# Reshaping a Three-Helix Minibinder on a STAS Domain

Phe68 is the residue to look at first on this target. It is a large aromatic side chain on a helix, and in the starting design four binder residues crowd around it: Gln19, Ala20, Lys23 and Val25. The target is a STAS domain-containing protein from Halomonadaceae. STAS domains are best known from sulfate transporters and from bacterial proteins that regulate sigma factors.

Target sequence: MTTLLSMPQVSLIAQPCALAVQGDLNVNAAAELAAAGVKWLESSRLADVVLDFSGVTKASSAAISVLFEWLRACHSLGIVVTSIALSTPLERLTSLAELDALIGSPNAEA

The binder is a 70-residue minibinder with three helices.

Starting design: SRSERMLRSLRQKLALHEQAVRKGVPGAYNALRRFSRDARRRYADKLEDPDWRAVFEEIDRVIERARRQQ

Folding the sequences together gives this model.
Amino acid sequence: MTTLLSMPQVSLIAQPCALAVQGDLNVNAAAELAAAGVKWLESSRLADVVLDFSGVTKASSAAISVLFEWLRACHSLGIVVTSIALSTPLERLTSLAELDALIGSPNAEA
Amino acid sequence: SRSERMLRSLRQKLALHEQAVRKGVPGAYNALRRFSRDARRRYADKLEDPDWRAVFEEIDRVIERARRQQ
């Protein structure tokens, strides 16, 4: 596994077929994390990937924004998102916002 | 009030859906339309309230903008 970005409160980690976030993904970190993940996806040449947000400690719209950016990037690059793992706070936020179908079927035709 | 909290919650959910559409997330347009349909059914007894009507008119505007991006 490789640390792609390490900030005071949040880290971005690459695994063989996974992109993982650990810590507090707040608005201050969101842009850098999103960009670093996109750059890794672009260079990875992966056929598929897991987007792993299970280590995200707080529910925030910033975390959802990063997830959406990577979903778009994977779609554009032809990378199949095999699953999205959410922390309990994020799972609750996405369920309450009625985004759970989008999250549960990340490769669904638009 | 409870009504104000419910309306604020509905607008916050709309903002997340609008972001998904704006970023080009696959399936986002259909998710937004489902959100609107389910909200109208859930709050059917409030559709005559001016404050609620205004929020649903905003949802409709977001849907129309998203449709043009398809």
């Amino acid at each position: 596994m490789t640390t792609l970005l390490s900030m005071p409160q949040v880290s971005l980690i690459a695994q063989p077929c996974a992109l993982a976030v650990q810590g507090d993904l707040n608005v201050n970190a969101a842009a850098e994390l999103a960009a670093a993940g996109v750059k890794w996806l672009e260079s990875s040449r992966l056929a598929d990937v897991v987007l792993d947000f299970s280590g995200v400690t707080k529910a925030s719209s910033a975390a959802i924004s990063v997830l959406f950016e990577w979903l778009r990037a994977c779609h554009s690059l032809g990378i199949v998102v095999t699953s999205i793992a959410l922390s309990t706070p994020l799972e609750r936020l996405t369920s309450l916002a009625e985004l759970d179908a989008l999250i549960g079927s990340p490769n669904a035709e638009a | 009030s409870r009504s104000e909290r419910m309306l604020r919650s509905l607008r916050q959910k709309l903002a997340l859906h609008e972001q998904a559409v704006r970023k080009g997330v696959p399936g986002a347009y259909n998710a937004l339309r489902r959100f609107s349909r389910d909200a109208r059914r859930r709050y059917a007894d409030k559709l005559e309230d001016p404050d609620w009507r205004a929020v649903f008119e905003e949802i409709d505007r977001v849907i129309e903008r998203a449709r043009r991006q398809q």

Around Phe68, the target's surface is mostly greasy, with Ile64, Leu71, Leu99 and Leu102 nearby. Two acids interrupt it. Glu69 pairs with the binder's Lys23, and Glu98, in a loop, pairs with the binder's Arg42 while the binder's Asp38 sits close by with the same negative charge.

Structures and binding effects alike are computed here; nothing was measured in a laboratory. Each round tries a substitution, alone or with another, on the best design so far, called the reference. If the round improves on the reference, it becomes the new one.

## 1. L16T

What happens when Leu16, on helix 1 of the binder, becomes threonine? L16T is computed to be strongly unfavorable, and the reference stays as it was. Leu16 packs against the target's Ser61, Ile64 and Leu99. With Thr16, the model no longer settles on a trustworthy placement of the binder, so there are no new contacts to compare. A likely reason is that threonine is smaller and more polar, and offers less greasy surface to Ile64 and Leu99.

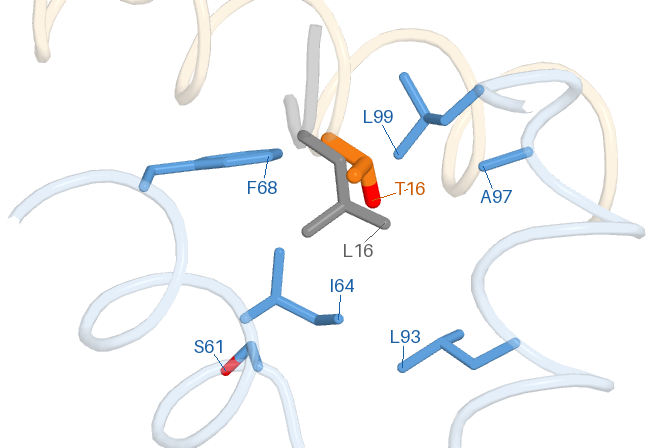
L16T in close-up, with the old side chain in gray, the new one in orange, and target residues Ser61, Ile64, Phe68, Leu93, Ala97 and Leu99 in blue. In every panel, a dashed line is a polar contact in that particular model; a bond that most other predictions lack is treated as absent in the text.

## 2. D38E

Does it matter if Asp38, on helix 2, is lengthened to glutamate? Hardly: D38E leaves predicted affinity about level, and the reference is kept. Asp38 sits near the target's Glu98, negative beside negative. Glu38 keeps that awkward pairing and also rests against Glu98. The likely reason for so little change is that the charge is the same before and after.

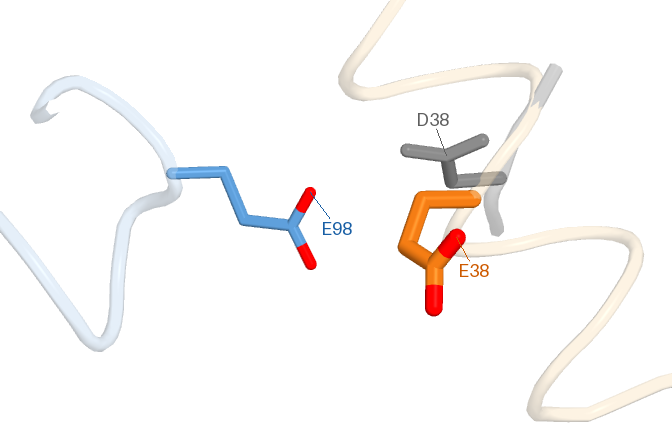
D38E in close-up, beside target residue Glu98.

## 3. A28K + D38Y

What if two helix 2 positions change together, with Ala28 becoming lysine and Asp38 becoming tyrosine? The pair scores far below the reference, which does not change. Ala28 only grazes the target's Leu102, while Asp38 lies near Glu98. The double variant yields no dependable pose, so neither new side chain can be assigned a contact. A charged lysine may sit poorly near greasy Leu102, but the round cannot say how much of the loss belongs to either substitution.

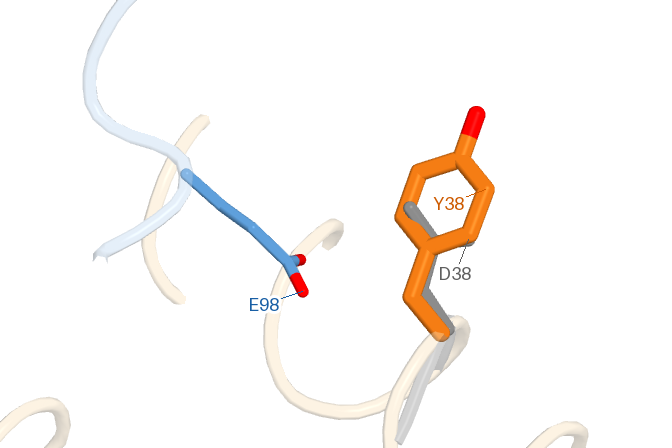
D38Y, laid onto the earlier design's pose, beside target residue Glu98.

## 4. A20L

Is there room for a bigger side chain at Ala20, on helix 1? A20L badly underperforms the reference in silico, so alanine stays. Ala20 packs directly against the target's Phe68. Once it is leucine, the predicted complex loses its well-defined arrangement. Leucine is just as greasy as alanine but considerably larger, so the plausible problem is space, not polarity.

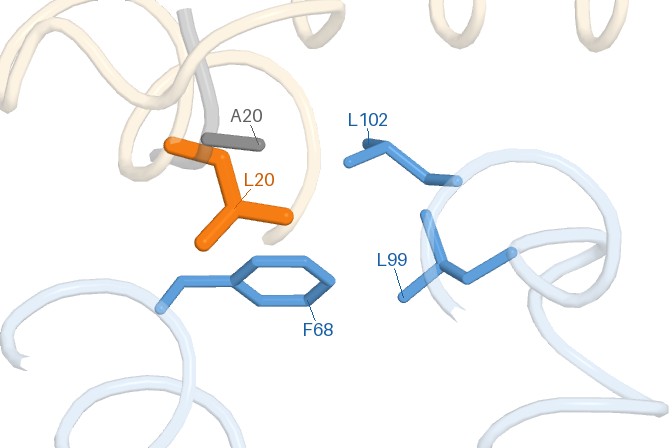
A20L in close-up, near target residues Phe68, Leu99 and Leu102.

## 5. K46R

Can one positive charge stand in for another at Lys46, in a loop of the binder? K46R makes no real difference to the modelled interaction, and the reference carries on unchanged. Lys46 has no lasting contact with the target, and neither does Arg46. With the charge conserved and the target out of reach, a flat result is what one would expect.

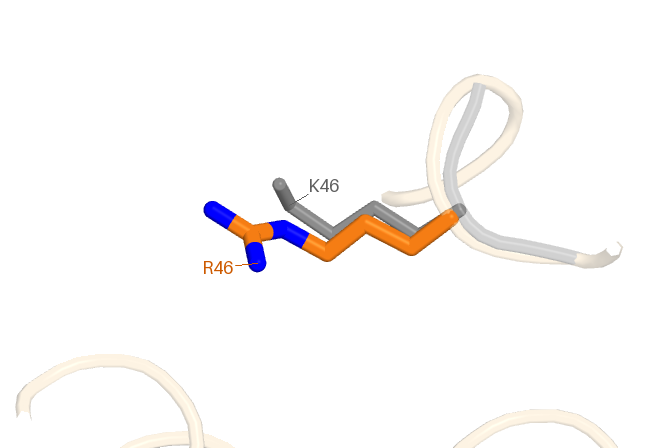
K46R in close-up, where no target residue is near enough to be drawn.

## 6. L16M

Back at position 16 on helix 1, how does methionine compare with leucine? The modelled interaction gets weaker with L16M, though less drastically than with threonine, and Leu16 is retained. Met16 still packs on the target's Ile64 and Leu99. It gives up Ser61 and picks up Leu93 and Ala97. By count of neighbors that looks like a fair trade, so the contacts do not explain the loss. Methionine is also greasy, which may be why it fares better than threonine.

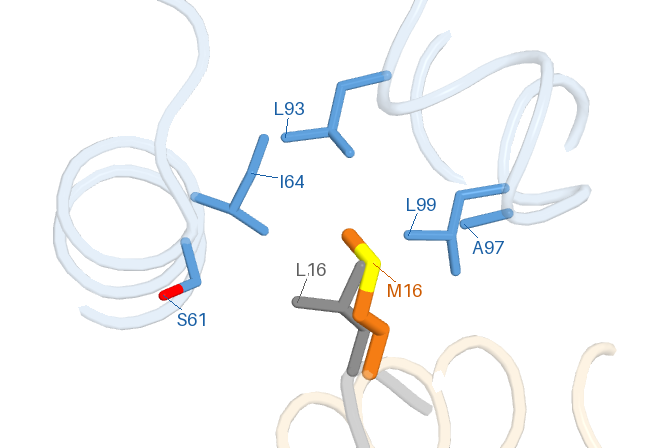
L16M in close-up, among target residues Ser61, Ile64, Leu93, Ala97 and Leu99.

## 7. K23F

Would an aromatic ring serve better than a charge at Lys23, on helix 1 beside Phe68? Predicted affinity falls with K23F, and the reference keeps its lysine. Lys23 packs on the target's Ser65 and Phe68 and forms a salt bridge with Glu69. Phe23 still touches Phe68 and Glu69 but cannot pair with the acid's charge, and Ser65 is lost. Elsewhere, the binder's Leu16 gains Leu93 and Ala97. The missing salt bridge is the likeliest cost, one the extra greasy contacts do not appear to repay.

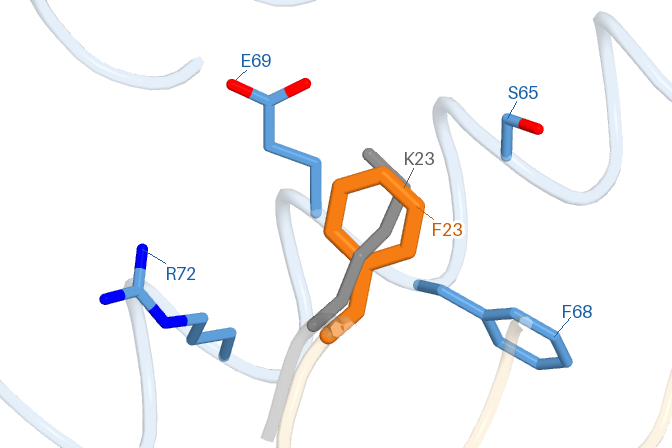
K23F in close-up, near target residues Ser65, Phe68, Glu69 and Arg72.

## 8. A28V

What does a modest increase in size do at Ala28, on helix 2? A28V is computed to be favorable and becomes the new reference. Where Ala28 only grazed the target's Leu102, Val28 packs against it, a natural fit between two greasy side chains. Helix 1 also resettles. The binder's Lys13 leaves Leu96, including a hydrogen bond to its backbone, and forms a salt bridge with Glu98. His17 now hydrogen-bonds to Glu98's backbone, while Leu16 loses Ser61. The better Leu102 contact probably helps, though these shifts may contribute too.

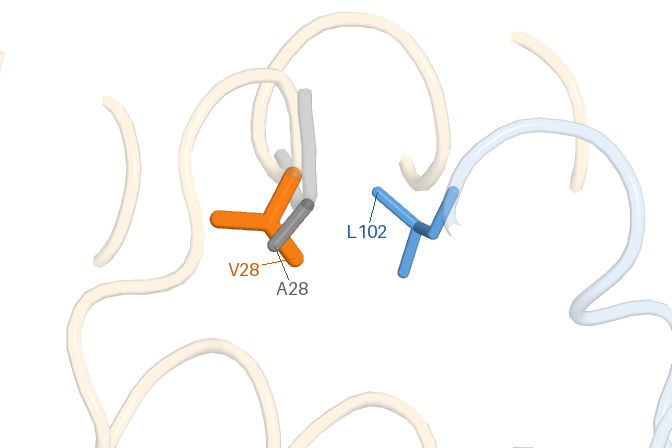
A28V in close-up, against target residue Leu102.

## 9. Q12F + N30R

What if two residues without steady contacts change at once, Gln12 on helix 1 to phenylalanine and Asn30 on helix 2 to arginine? Together they outperform the reference in silico, and both are carried forward. Phe12 now packs on the target's Leu93, greasy against greasy, while Arg30 lies only at the fringe of Glu109 and Ala110. The binder's Val25 gains Leu71 and Leu102, and Gln19 loses a hydrogen bond to the backbone of Ser65. Phe12 makes the more substantial new contact, but the substitutions were not separated, so the gain belongs to the pair.

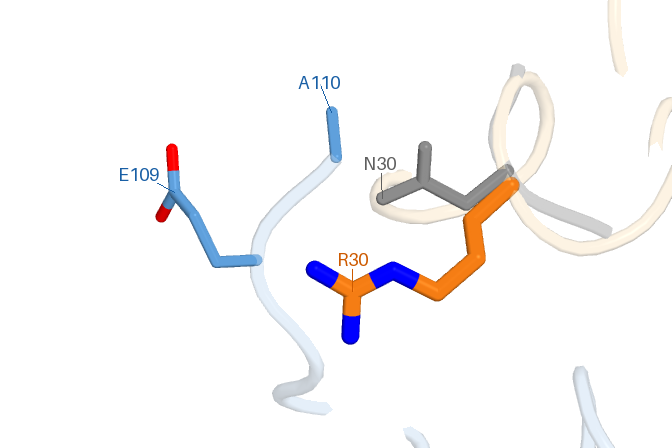
N30R in close-up, near target residues Glu109 and Ala110.

## 10. K13D

Lys13, on helix 1, now pairs with the target's Glu98. What if its charge is reversed with aspartate? K13D scores far below the reference, and lysine remains. Asp13 still packs on Ala97, but the salt bridge is gone, and the binder's His17 loses both its packing on Glu98 and its hydrogen bond to that residue's backbone. Val25 also lets go of Leu71. Leu16 gains Ser61 and Leu93, and Gln19 a hydrogen bond to Ser65, without making up the difference. Placing a negative charge near an acid is the probable trouble.

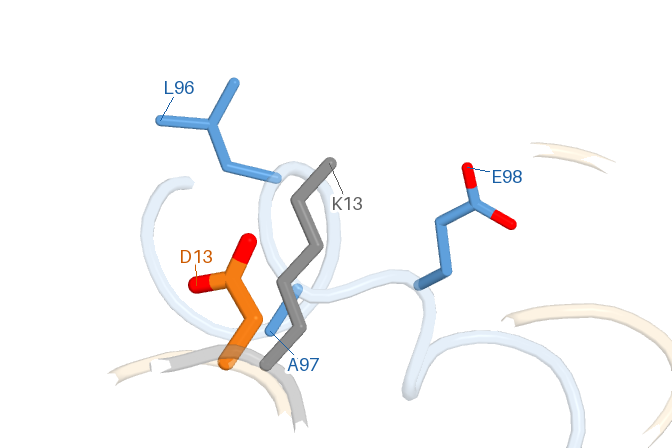
K13D in close-up, near target residues Leu96, Ala97 and Glu98.

## 11. Q70V

Does the binder's very last residue, Gln70, gain or lose anything by becoming valine? Q70V performs on a par with the reference, which is left alone. Both Gln70 and Val70 pack on the target's Ala110. Polar or greasy, the side chain meets the same small neighbor, and this edge of the interface seems indifferent to the choice.

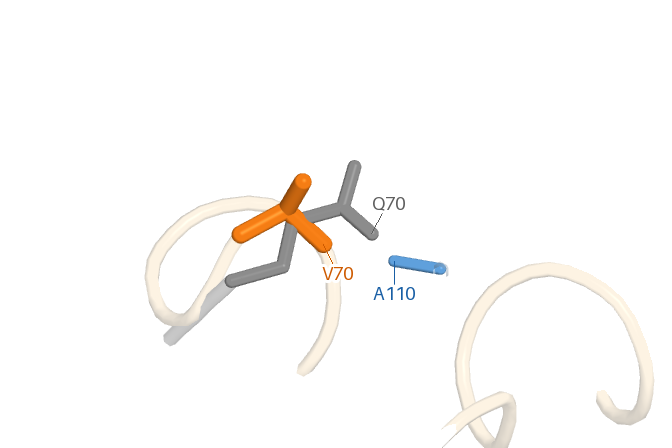
Q70V in close-up, beside target residue Ala110.

## 12. K13E

If position 13 takes a longer acid, glutamate, does the extra reach change the picture? K13E is computed to be strongly unfavorable, and Lys13 stays. The binder adopts a different pose, in which Glu13 packs on the target's Phe68 and forms a salt bridge with Arg72. The acid does find a positive partner, then, but only in another arrangement. As with aspartate, the likely cause is that a negative side chain cannot pair with Glu98 as lysine does.

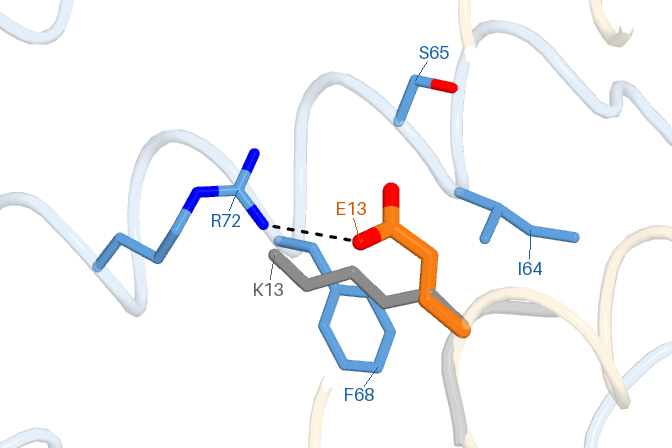
K13E, with the old binder laid onto the new pose, near target residues Ile64, Ser65, Phe68 and Arg72.

## 13. A31E + F35Y

What becomes of helix 2 when Ala31 turns into glutamate and Phe35 into tyrosine? This pair causes a large drop in predicted affinity, and the reference is unchanged. Ala31 packs on the target's Leu102; Glu31 touches Leu102 and Ala101. Phe35 packs on Glu98, but Tyr35 scarcely reaches it. The binder's Phe12 gains Ala97, while Val25 loses Leu71 and Leu102. A charge set among greasy residues and a weakened contact at Glu98 are both plausible causes, and this round cannot divide the blame.

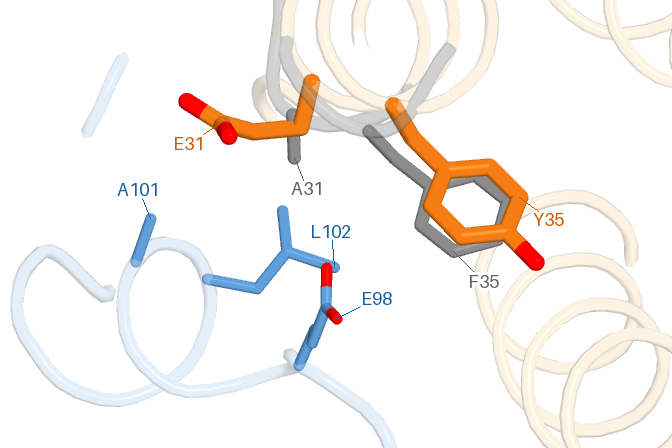
A31E and F35Y in close-up, near target residues Glu98, Ala101 and Leu102.

## 14. P26D

How does the loop after helix 1 respond when Pro26 becomes aspartate? P26D underperforms the reference, so proline is kept. Both Pro26 and Asp26 pack on the target's His75, so the direct contact survives. The one recorded loss is next door, where the binder's Val25 no longer packs on Leu71. That is thin evidence, and the contacts do not really account for the decline.

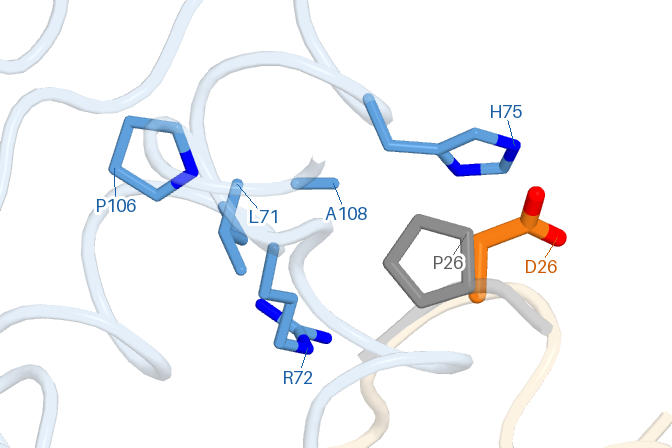
P26D in close-up, near target residues Leu71, Arg72, His75, Pro106 and Ala108.

## 15. Q19L

Gln19, on helix 1, faces the target's Phe68. What if it gives up its polar group and becomes leucine? The modelled interaction gets stronger with Q19L, which is adopted as the new reference. Gln19 packed on Phe68 alone; Leu19 packs on Phe68 and Ser65. A greasy side chain is probably better company for an aromatic ring than a polar one of similar size.

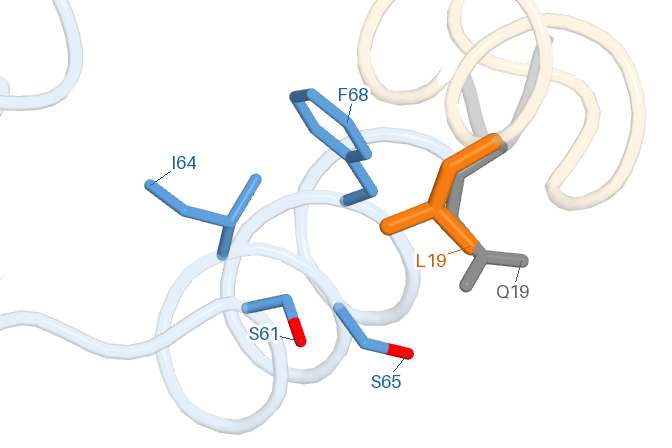
Q19L in close-up, among target residues Ser61, Ile64, Ser65 and Phe68.

## 16. V55T

Does helix 3 have a say, for instance if Val55 becomes threonine? V55T scores about level with the reference, and valine stays. Neither side chain makes a steady contact with the target. The two are similar in size, and the added polarity has no target neighbor to help or offend.

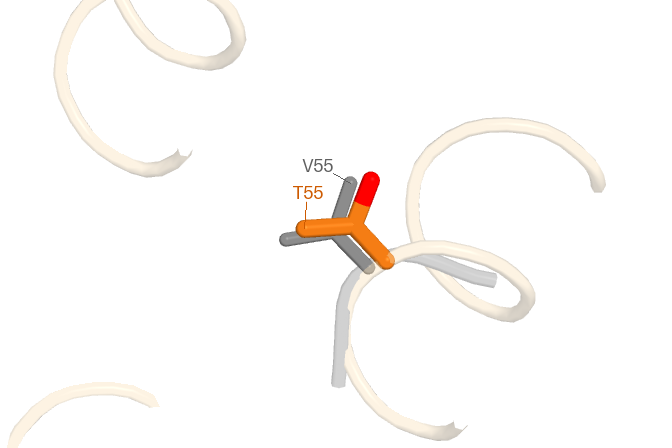
V55T in close-up, where no target residue is near enough to be drawn.

## 17. E58Q

Also on helix 3, does removing a negative charge at Glu58 matter? Predicted affinity barely moves with E58Q, and the reference stands. Glu58 has no steady contact with the target, and Gln58 has none either. At this distance from the interface, the lost charge seems to count for little.

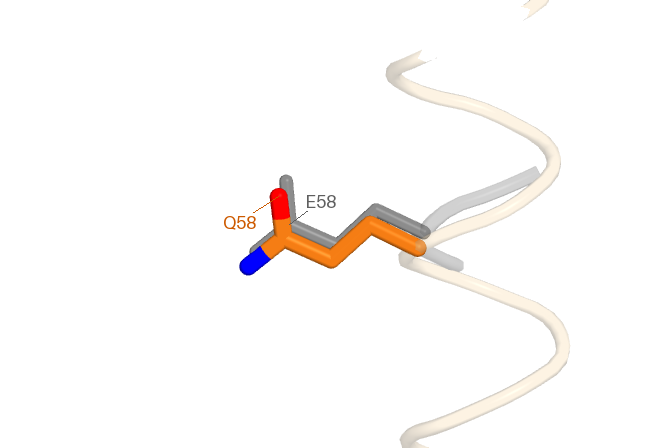
E58Q in close-up, where no target residue is near enough to be drawn.

## 18. F35Y

What does tyrosine do at position 35 on helix 2 when it comes alone? F35Y is computed to be strongly unfavorable, and Phe35 remains. Phe35 packs on the target's Glu98, whereas Tyr35 hardly makes contact. The binder's His17 also stops packing on Glu98, though Leu16 gains Leu93. The ring is nearly the same, so the added polar hydroxyl is the likely source of the disturbance. This substitution alone can bring a large loss, which leaves the share of A31E in the earlier pair unknown.

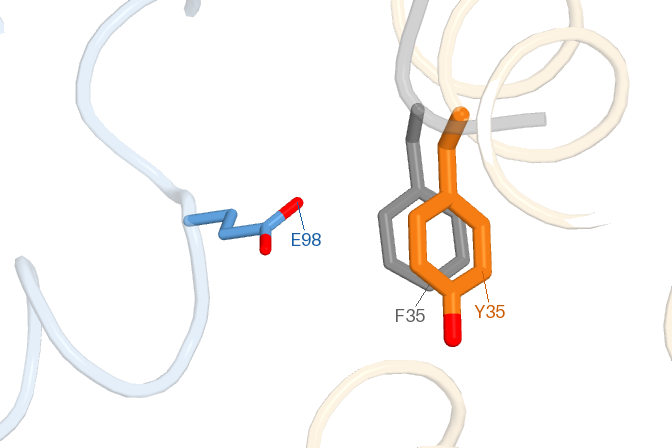
F35Y in close-up, beside target residue Glu98.

## 19. K13R

If position 13 needs a positive charge, will arginine do as well as lysine? K13R scores below the reference, which keeps Lys13. Arg13 holds on to Ala97 and the salt bridge with Glu98, and it even adds packing on Leu96. Nothing in these contacts explains the decline. Positive charge alone, it seems, is not enough here; arginine's larger size may matter, but that is a guess.

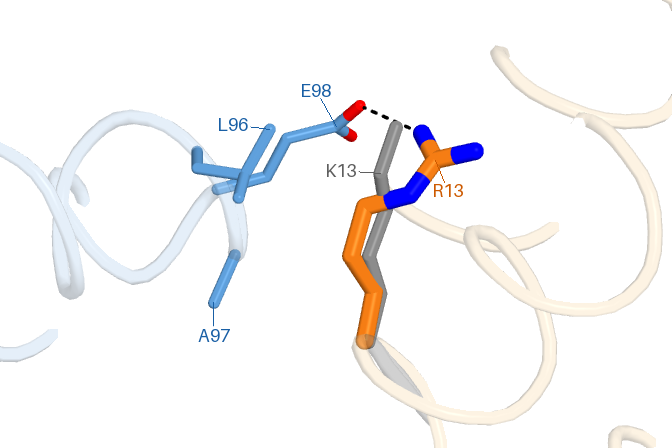
K13R in close-up, near target residues Leu96, Ala97 and Glu98.

## The resulting design

The overall best is the design reached with Q19L. It differs from the start by Q12F, Q19L, A28V and N30R, and is predicted to bind far better than the starting design, with a confidently modelled interface.

Final design: SRSERMLRSLRFKLALHELAVRKGVPGVYRALRRFSRDARRRYADKLEDPDWRAVFEEIDRVIERARRQQ

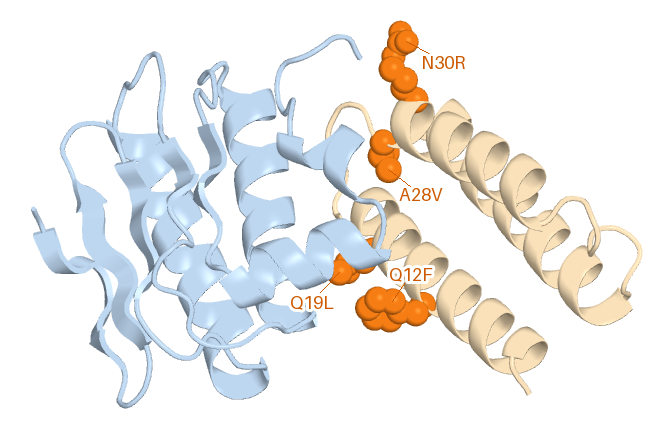
The whole final complex, with the target in pale blue, the binder in pale orange, and the side chains that differ from the start as orange spheres.

## What this target wants from a binder

The predictions favor a greasy helix 1 with well-placed positive charges. Around Phe68, they favor leucine at position 19 and small alanine at position 20, where leucine appears too large. Position 16, which meets Ala97 and Leu99 in the final model, favors leucine over both methionine and threonine. Phenylalanine at position 12 reaches Leu93 and looks promising, though it was tried only alongside N30R.

The two acids call for positive partners. Lys23 suits Glu69 better than phenylalanine does. Lys13 suits Glu98 better than either acid, and also better than arginine, for reasons the contacts leave open. Arg42 forms a salt bridge with Glu98 too, and His17 hydrogen-bonds to its backbone, but neither was varied.

On helix 2, the predictions favor phenylalanine at position 35, not tyrosine, and valine over alanine at position 28. Val28 makes no clear contact in the final model, so its benefit may be partly indirect. Ala31 packs on Leu102; glutamate there was tried only together with F35Y, so its own effect is unknown. In the loop, proline is favored over aspartate at position 26, near His75.

The main things to avoid are negative charge at position 13, extra bulk at position 20, and added polarity at positions 16 and 35. Positions 46, 55 and 58, which do not touch the target, tolerated the changes tried, as did position 70 at the edge. They may be the easier places to adjust other properties of the binder.